Side-chain substitutions in a minibinder for a cyanobacterial Clan AA aspartic protease

The surface that this minibinder covers on its target, a Clan AA aspartic protease from Cyanobacteriota, is made of beta strands and the loops that join them. It offers a mix of aromatic, aliphatic and charged side chains, along with exposed backbone. The binder is 68 residues long and meets it with an N-terminal loop and two helices.

Target sequence: MIHGVVNLRREATLSLVVGNYSSGQREFINTVIDTGFDGFLSLPSEIITRLGLPWTISNPATLGDGSEVLFDFYTATVIWDGQYREVDIAASETEPLLGMAMLYGYRLQVDNVEGGIVEIKAL

Starting binder sequence: NNNNPGVDLPPLLKFLQDWHKDLMAELAKAKAVRKESIKKEAYIRIFKPEIRSTERSIAVVKEEIAAQ

Predicted structure:
């Protein structure tokens, strides 16, 4: 089971390690859970560069207004639910986001109050 | 999925072990904070599960290496 917290901006948040196992570079990244984002994670380019994450591909992604934009994707190592995973990172200048691809197969429960508990449990 | 084909396991194990050391150091710093607070307690609650999660991942990778 994975836990997070609702912050002062009424965002459900979750922190996880994101890294490059080849170089050993790693950071504990606070992410906002975004059920409107269909990828795994998005990170601003500053973090991607700092971690030396390898570029993978450019693919279209759909924005909240329905438009499609080409995004650069990178590969990172995370630990999710006690397991290491190699996941795609979308490059975006927003705050770090955790998307529905990461949550696939899990129930998300949010006690939507300041300091409220976010729980993520395997279905 | 517990296993990603094409991953180089010895560097991955070192990465996980180094992250485990980071987490242990952060937990020790949090416990050393003199002033009790809701924020200190929440910080400790974040690191304890992350330590256990990392330890499980280390165990998985060690088993994968042994099976090679």
């Amino acid at each position: 089971m994975i836990h997070g917290v609702v912050n002062l901006r009424r965002e459900a948040t979750l922190s996880l390690v994101v890294g490059n196992y080849s170089s050993g570079q790693r950071e504990f990244i606070n992410t906002v859970i975004d059920t409107g984002f269909d990828g795994f994670l998005s990170l601003p380019s500053e973090i991607i560069t700092r971690l030396g994450l390898p570029w993978t591909i450019s693919n279209p992604a759909t924005l909240g207004d329905g438009s499609e934009v080409l995004f650069d994707f990178y590969t990172a190592t995370v630990i999710w639910d006690g397991q290491y995973r190699e996941v795609d990172i979308a490059a975006s200048e927003t705050e770090p986001l955790l998307g529905m691809a990461m949550l696939y197969g899990y129930r998300l429960q949010v006690d939507n109050v300041e300091g409220g508990i976010v729980e993520i449990k395997a279905l | 999925n517990n296993n990603n084909p094409g991953v180089d396991l010895p560097p991955l194990l070192k990465f996980l072990q180094d992250w485990h050391k980071d987490l242990m150091a952060e937990l020790a710093k949090a416990k050393a904070v003199r002033k009790e607070s809701i924020k200190k307690e929440a910080y400790i609650r974040i690191f304890k599960p992350e330590i256990r999660s990392t330890e499980r991942s280390i165990a998985v990778v060690k088993e994968e290496i042994a099976a090679q």

Every structure and outcome described here is computed, and none is measured. Each trial alters the parent, meaning the best design so far, and is compared with it.

Trial 1 makes the substitution S57L in helix 2, and predicted binding is essentially unchanged. The binder's Ser57 hydrogen-bonds to the backbone of target Gly82, Gln83 and Tyr84. Leucine gives up these bonds and rests against target Ile79, Gln83 and Tyr84, while packing elsewhere along the helix is lost. The new nonpolar contact may roughly repay what is surrendered, and the parent stays.

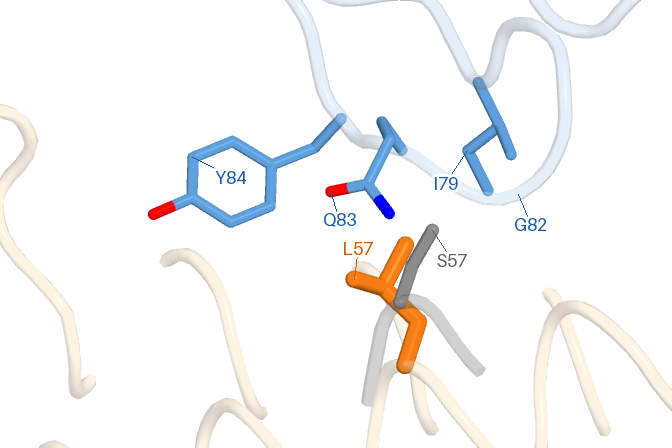
S57L beside target Ile79, Gly82, Gln83 and Tyr84, with the old side chain in gray, the new one in orange and target residues in blue. Dashes in these pictures mark polar contacts in a single prediction; only those that persist from model to model count as bonds in the text.

Trial 2, D22E in helix 1, brings a large predicted loss. The binder's Asp22 forms a salt bridge with target Arg26, whereas the glutamate variant cannot be placed reliably on the target. The charge is the same, so the extra methylene may spoil the geometry of the pair.

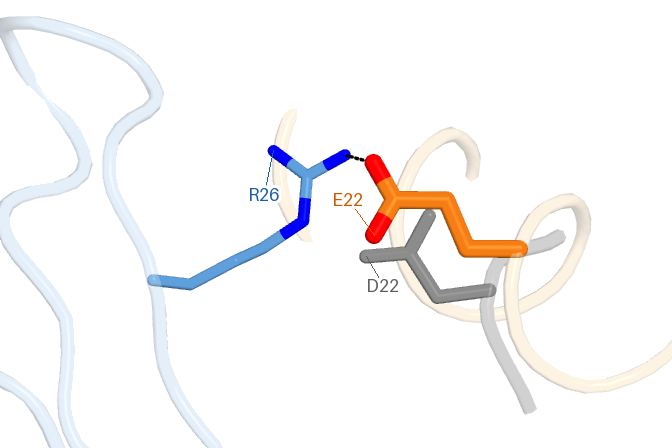
D22E shown with target Arg26.

In trial 3, N3W/D8L alters the N-terminal loop and is predicted to be severely damaging. In the parent, Asn3 only grazes target Tyr84, while Asp8 lies against target Tyr21 and hydrogen-bonds to it through the binder's backbone. No trustworthy complex emerges for the variant. Disturbing the hold on Tyr21 is a plausible cause, but the two substitutions cannot be judged separately.

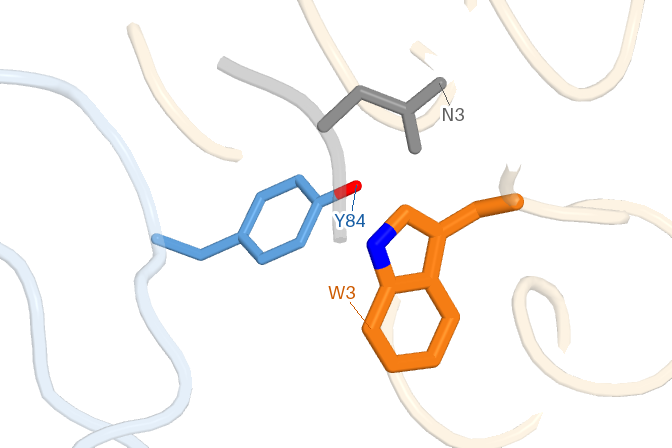
N3W near target Tyr84, with the variant laid onto the parent's pose.

Trial 4 places W19F in helix 1 and comes out far behind in the prediction. The binder's Trp19 spans Val17, Arg26 and Phe28 on the target's strands. With phenylalanine the binding arrangement becomes uncertain, so keeping an aromatic ring is not enough to preserve the modelled interface.

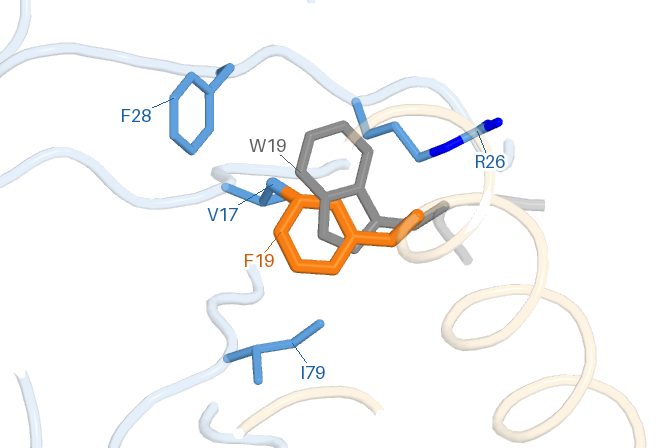
W19F among target Val17, Arg26, Phe28 and Ile79.

Trial 5 places W19A at the same position and comes out ahead in the prediction. Alanine touches only target Val17, but other binder residues gain contacts: Leu23 with target Val17, Asp18 with Arg26, and Val7 with Tyr84. The binder's Glu64 stops packing against that tyrosine. Removing the bulky ring may let helix 1 settle against the strands, although size alone cannot explain why phenylalanine fares so much worse than both tryptophan and alanine. W19A is carried forward.

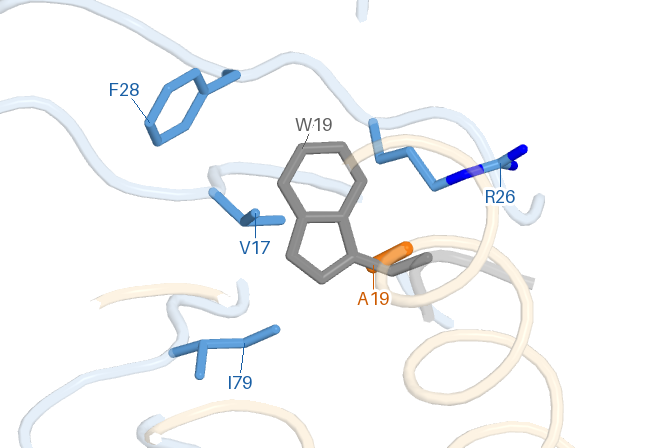
W19A among target Val17, Arg26, Phe28 and Ile79.

F15L, in trial 6, is predicted to diminish binding sharply. From helix 1, the binder's Phe15 lies across target Gly19, Asn20, Tyr21, Gly24, Arg26 and Thr77. Glycines leave the backbone accessible, which suits a broad, flat ring. The leucine variant finds no convincing fit, perhaps because a branched side chain cannot cover this surface.

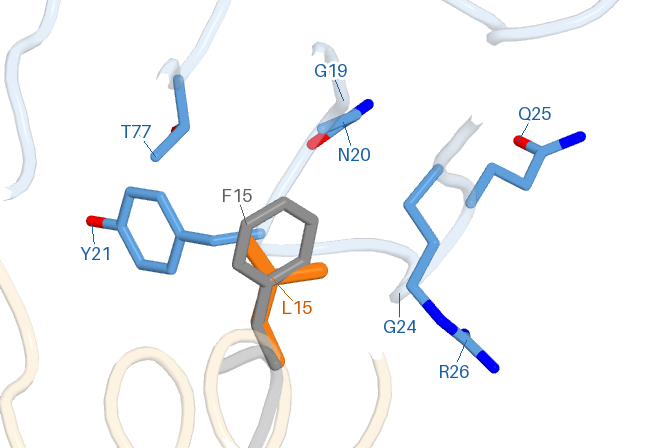
F15L laid onto the parent's pose, with target residues including Gly19, Tyr21, Gly24 and Arg26.

Trial 7 combines F15V/D18Q, and the result is a large predicted loss. Valine removes the same ring, while glutamine removes the negative charge of binder Asp18, which sits against target Arg26. Again the complex is too uncertain to read. Trial 6 suggests that losing the ring could suffice, leaving the effect of D18Q unknown.

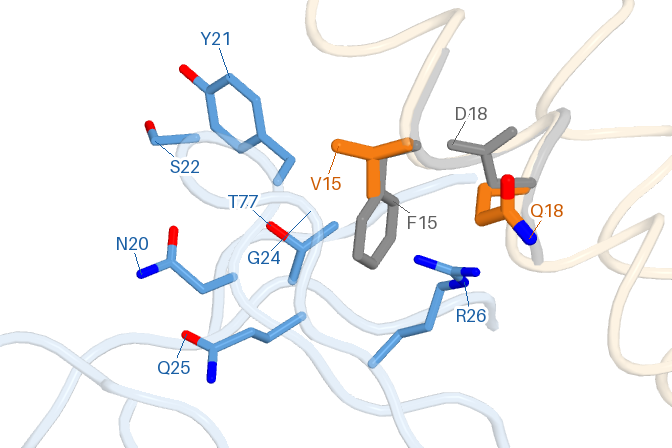
F15V/D18Q laid onto the parent's pose, near target Asn20, Tyr21, Arg26 and Thr77.

In trial 8, S57A is predicted to boost binding. Alanine loses the serine hydroxyl's hydrogen bonds to the backbone of target Gly82 and Gln83, yet keeps the backbone-to-backbone bond with Gly82 and the packing against Gln83. No new contact explains the gain. Alanine favors helices and may steady this segment while preserving a close backbone approach that leucine does not. S57A joins the parent.

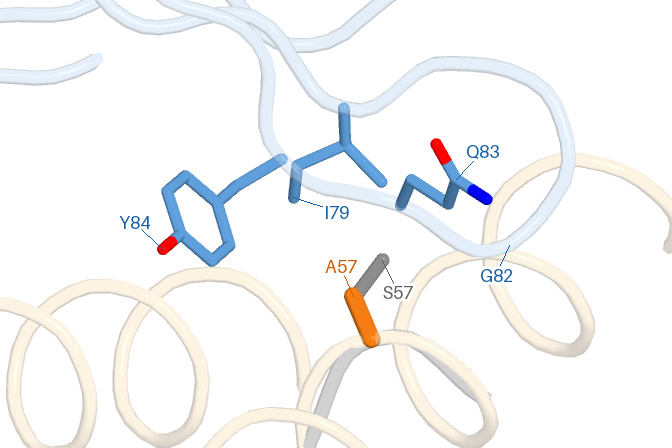
S57A beside target Ile79, Gly82, Gln83 and Tyr84.

Trial 9 introduces P49S in helix 2, for a predicted gain. The binder's Pro49 leans on target His3, whereas serine hydrogen-bonds to the backbone of target Met1. Earlier in the binder chain, Ile38, Ala42 and Arg45 now reach target Gly115, Val5 and His3, respectively. Proline lacks the amide hydrogen a regular helix needs, so replacing it probably helps this stretch lie along the target. The variant becomes the parent.

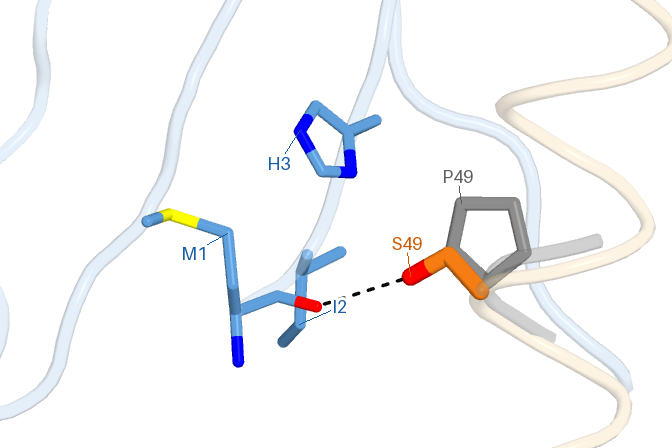
P49S next to target Met1, Ile2 and His3.

E26M, the helix 1 substitution of trial 10, is predicted to be tolerated, with no clear benefit. The binder's Glu26 has no lasting contact with the target, and methionine reaches target Phe28. Meanwhile binder Ile38 leaves target Gly115, and binder Glu50 loses its packing and hydrogen bond with target Val17. These changes appear to cancel, and Glu26 stays.

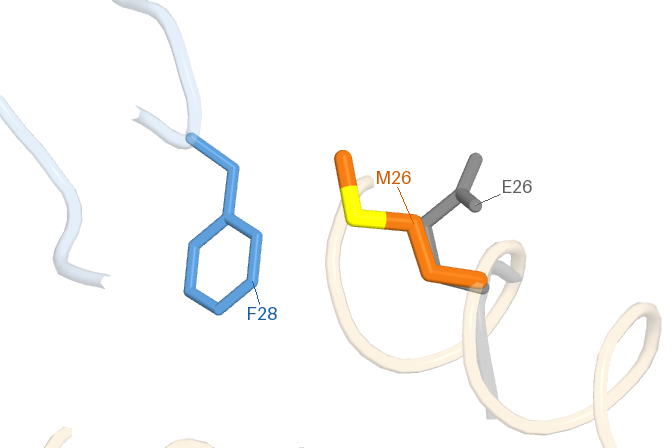
E26M shown with target Phe28.

Trial 11, N1M/L12G, falls far behind in the prediction. The binder's first residue goes from no stable contact to brushing target Ser22. In helix 1, Leu12 packs against target Tyr21 and Tyr84, while glycine offers only a backbone hydrogen bond to Tyr21. That tyrosine also loses its hydrogen bond with binder Asp8 and its contact with binder Phe15. The missing leucine side chain is the likelier cause, though this pair does not isolate it.

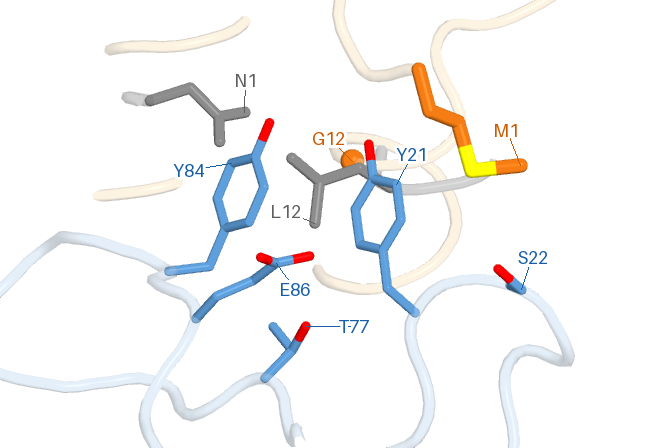
N1M/L12G with target Tyr21, Ser22, Thr77, Tyr84 and Glu86.

Trial 12 tests L12E alone, and it is predicted to be highly damaging. Glutamate still touches target Tyr21 and Tyr84, but binder Phe15 shifts its contacts, and the hydrogen bonds from binder Asp8 to target Tyr21 and from binder Ser49 to target Met1 disappear. Partly burying a charge against aromatic rings is probably costly, even when the side chain reaches the same neighbors.

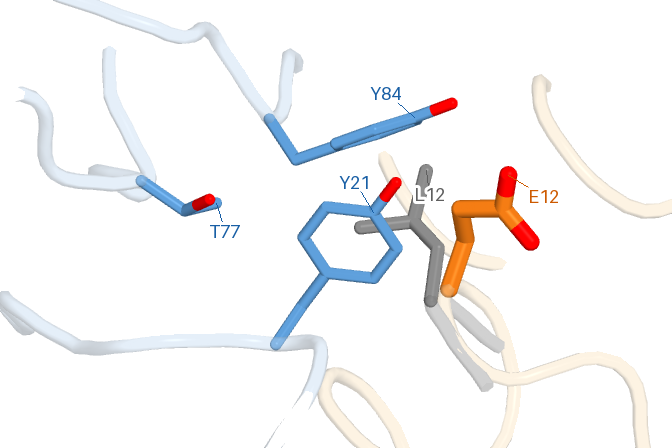
L12E beside target Tyr21, Thr77 and Tyr84.

Trial 13 tests L12M/F47L, which is predicted to be advantageous. The binder's Met12 keeps target Tyr21 and Tyr84 and also reaches Thr77. In helix 2, Leu47 meets target Phe28 as phenylalanine does in the parent. Binder Ser49 adds a hydrogen bond to the backbone of target His3, and binder Glu50 gains contact with target Ile79. Flexible, nonpolar methionine may fill the space by the tyrosines better, but either substitution could be responsible. Both are carried forward.

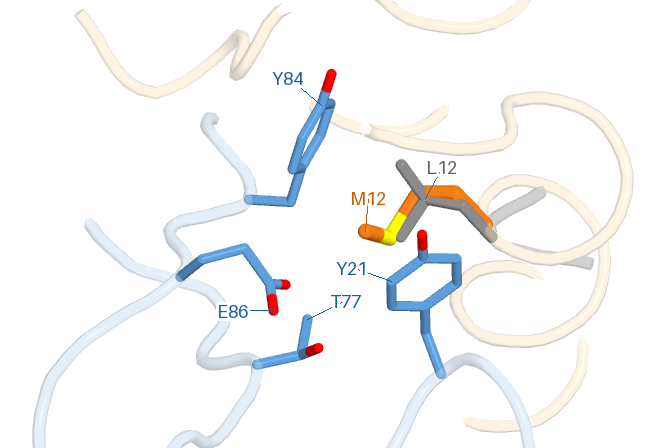
L12M beside target Tyr21, Thr77, Tyr84 and Glu86.

With V7I in the N-terminal loop, trial 14 comes out level in the prediction. Isoleucine retains valine's contacts with target Tyr21 and Tyr84 and extends to Glu86, while binder Ile46 loses touch with target Phe28. There seems to be room for the added carbon but little reward, so valine remains.

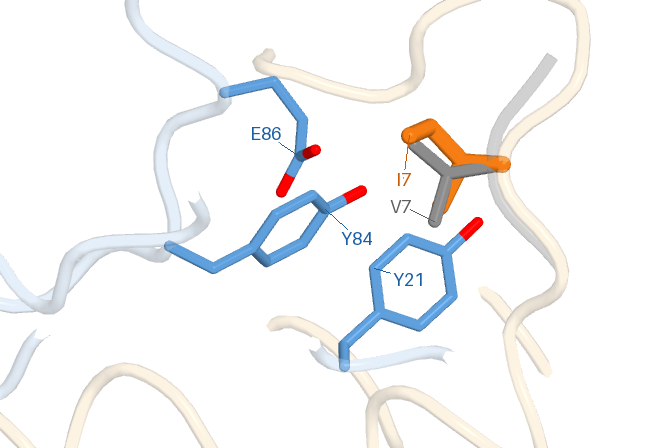
V7I near target Tyr21, Tyr84 and Glu86.

Trial 15, Y43V in helix 2, leaves predicted binding about where it is. The binder's Tyr43 only skims target Phe28, and valine makes no persistent contact. The ring apparently contributes little to the interface, and the parent is kept.

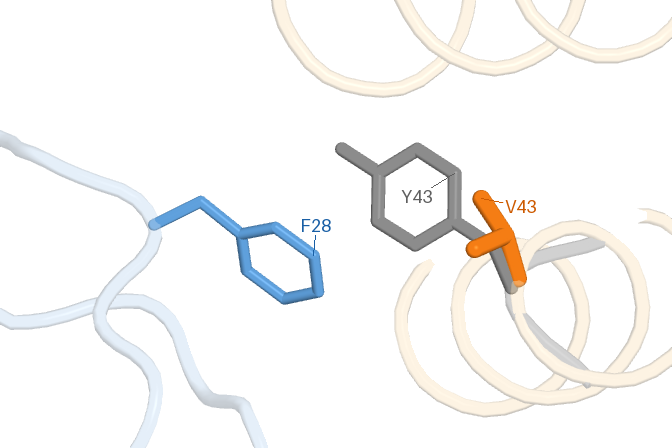
Y43V shown with target Phe28.

In trial 16, D18E is predicted to be neutral. The binder's Asp18 rests against target Arg26, and the longer glutamate forms a salt bridge with it. That arginine already pairs with binder Asp22, which may leave little to gain from another acidic partner. The substitution is not retained.

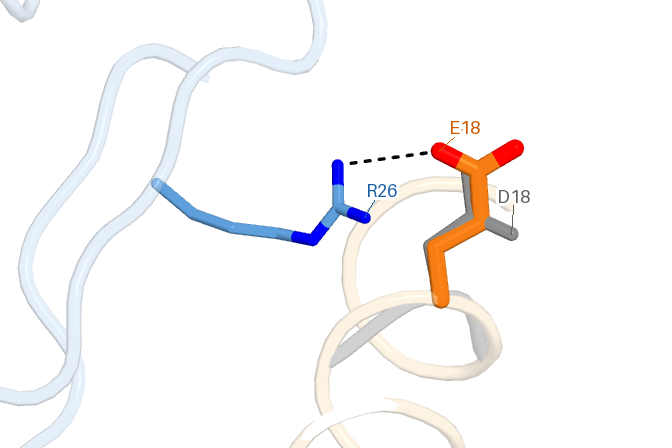
D18E shown with target Arg26.

Trial 17 pairs F15P/I46Q and gives a heavy predicted loss. The binder's Gln46 keeps isoleucine's contacts with target Gly4, Val5 and Phe28, adds Leu14 and Ser15, and hydrogen-bonds to Thr13, Asn30 and the Ser15 backbone. Binder Pro15, however, leaves the whole phenylalanine site for target Tyr84, and binder Asp8 and Pro11 lose their interactions with target Tyr21. Removing the ring and putting proline within helix 1 probably outweighs anything glutamine offers, though I46Q is not tested alone.

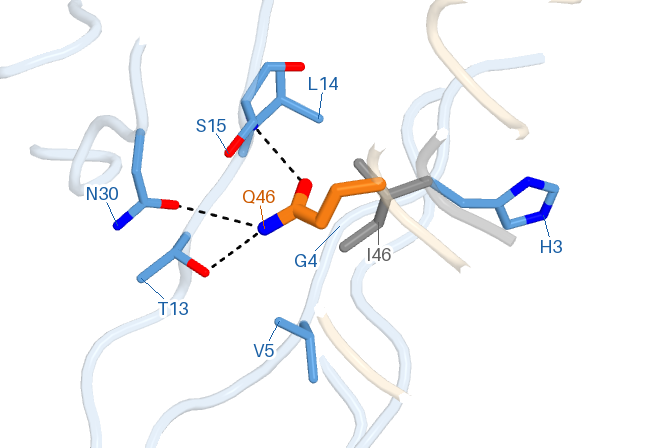
I46Q among target residues including Gly4, Val5, Thr13, Ser15 and Asn30.

The best design overall is the variant from trial 13. It carries L12M/W19A/F47L/P49S/S57A and comes out far ahead of the starting design in the prediction, with a confidently modelled interface.

Final binder sequence: NNNNPGVDLPPMLKFLQDAHKDLMAELAKAKAVRKESIKKEAYIRILKSEIRSTERAIAVVKEEIAAQ

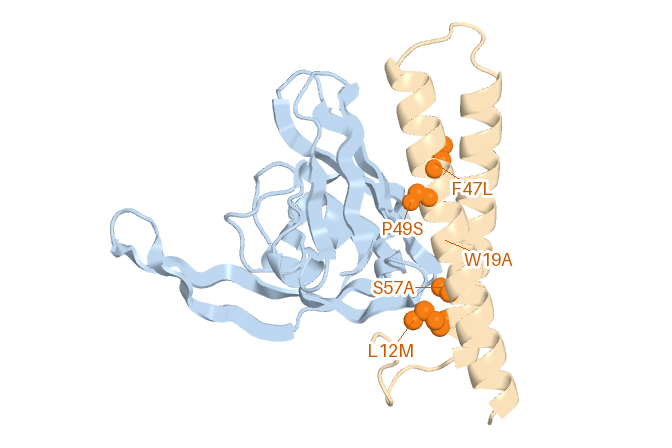
The whole final complex, with the target in pale blue, the binder in pale orange and the side chains that differ from the start as orange spheres.

Against this target, the predictions favor a helix 1 with phenylalanine at binder position 15, covering the target surface around Gly19, Tyr21 and Gly24. They also favor a nonpolar side chain such as methionine or leucine at position 12, against target Tyr21 and Tyr84, and aspartate at position 22, paired with target Arg26. At binder position 19, alanine is preferred to either aromatic residue tried, with neighboring Leu23 sharing target Val17.

Along helix 2, the favored design sets nonpolar residues at positions 46 and 47 against target Phe28, serine at 49 beside the target's N-terminal backbone, and alanine at 57 close to target Gly82. Binder positions 7, 18, 26 and 43 accept the substitutions tried without a predicted gain, even where new contacts form. The predictions argue against replacing the ring at 15, putting an acid or probably a glycine at 12, lengthening the acid at 22, keeping proline at 49, and placing bulky nonpolar residues at 3 and 8 together.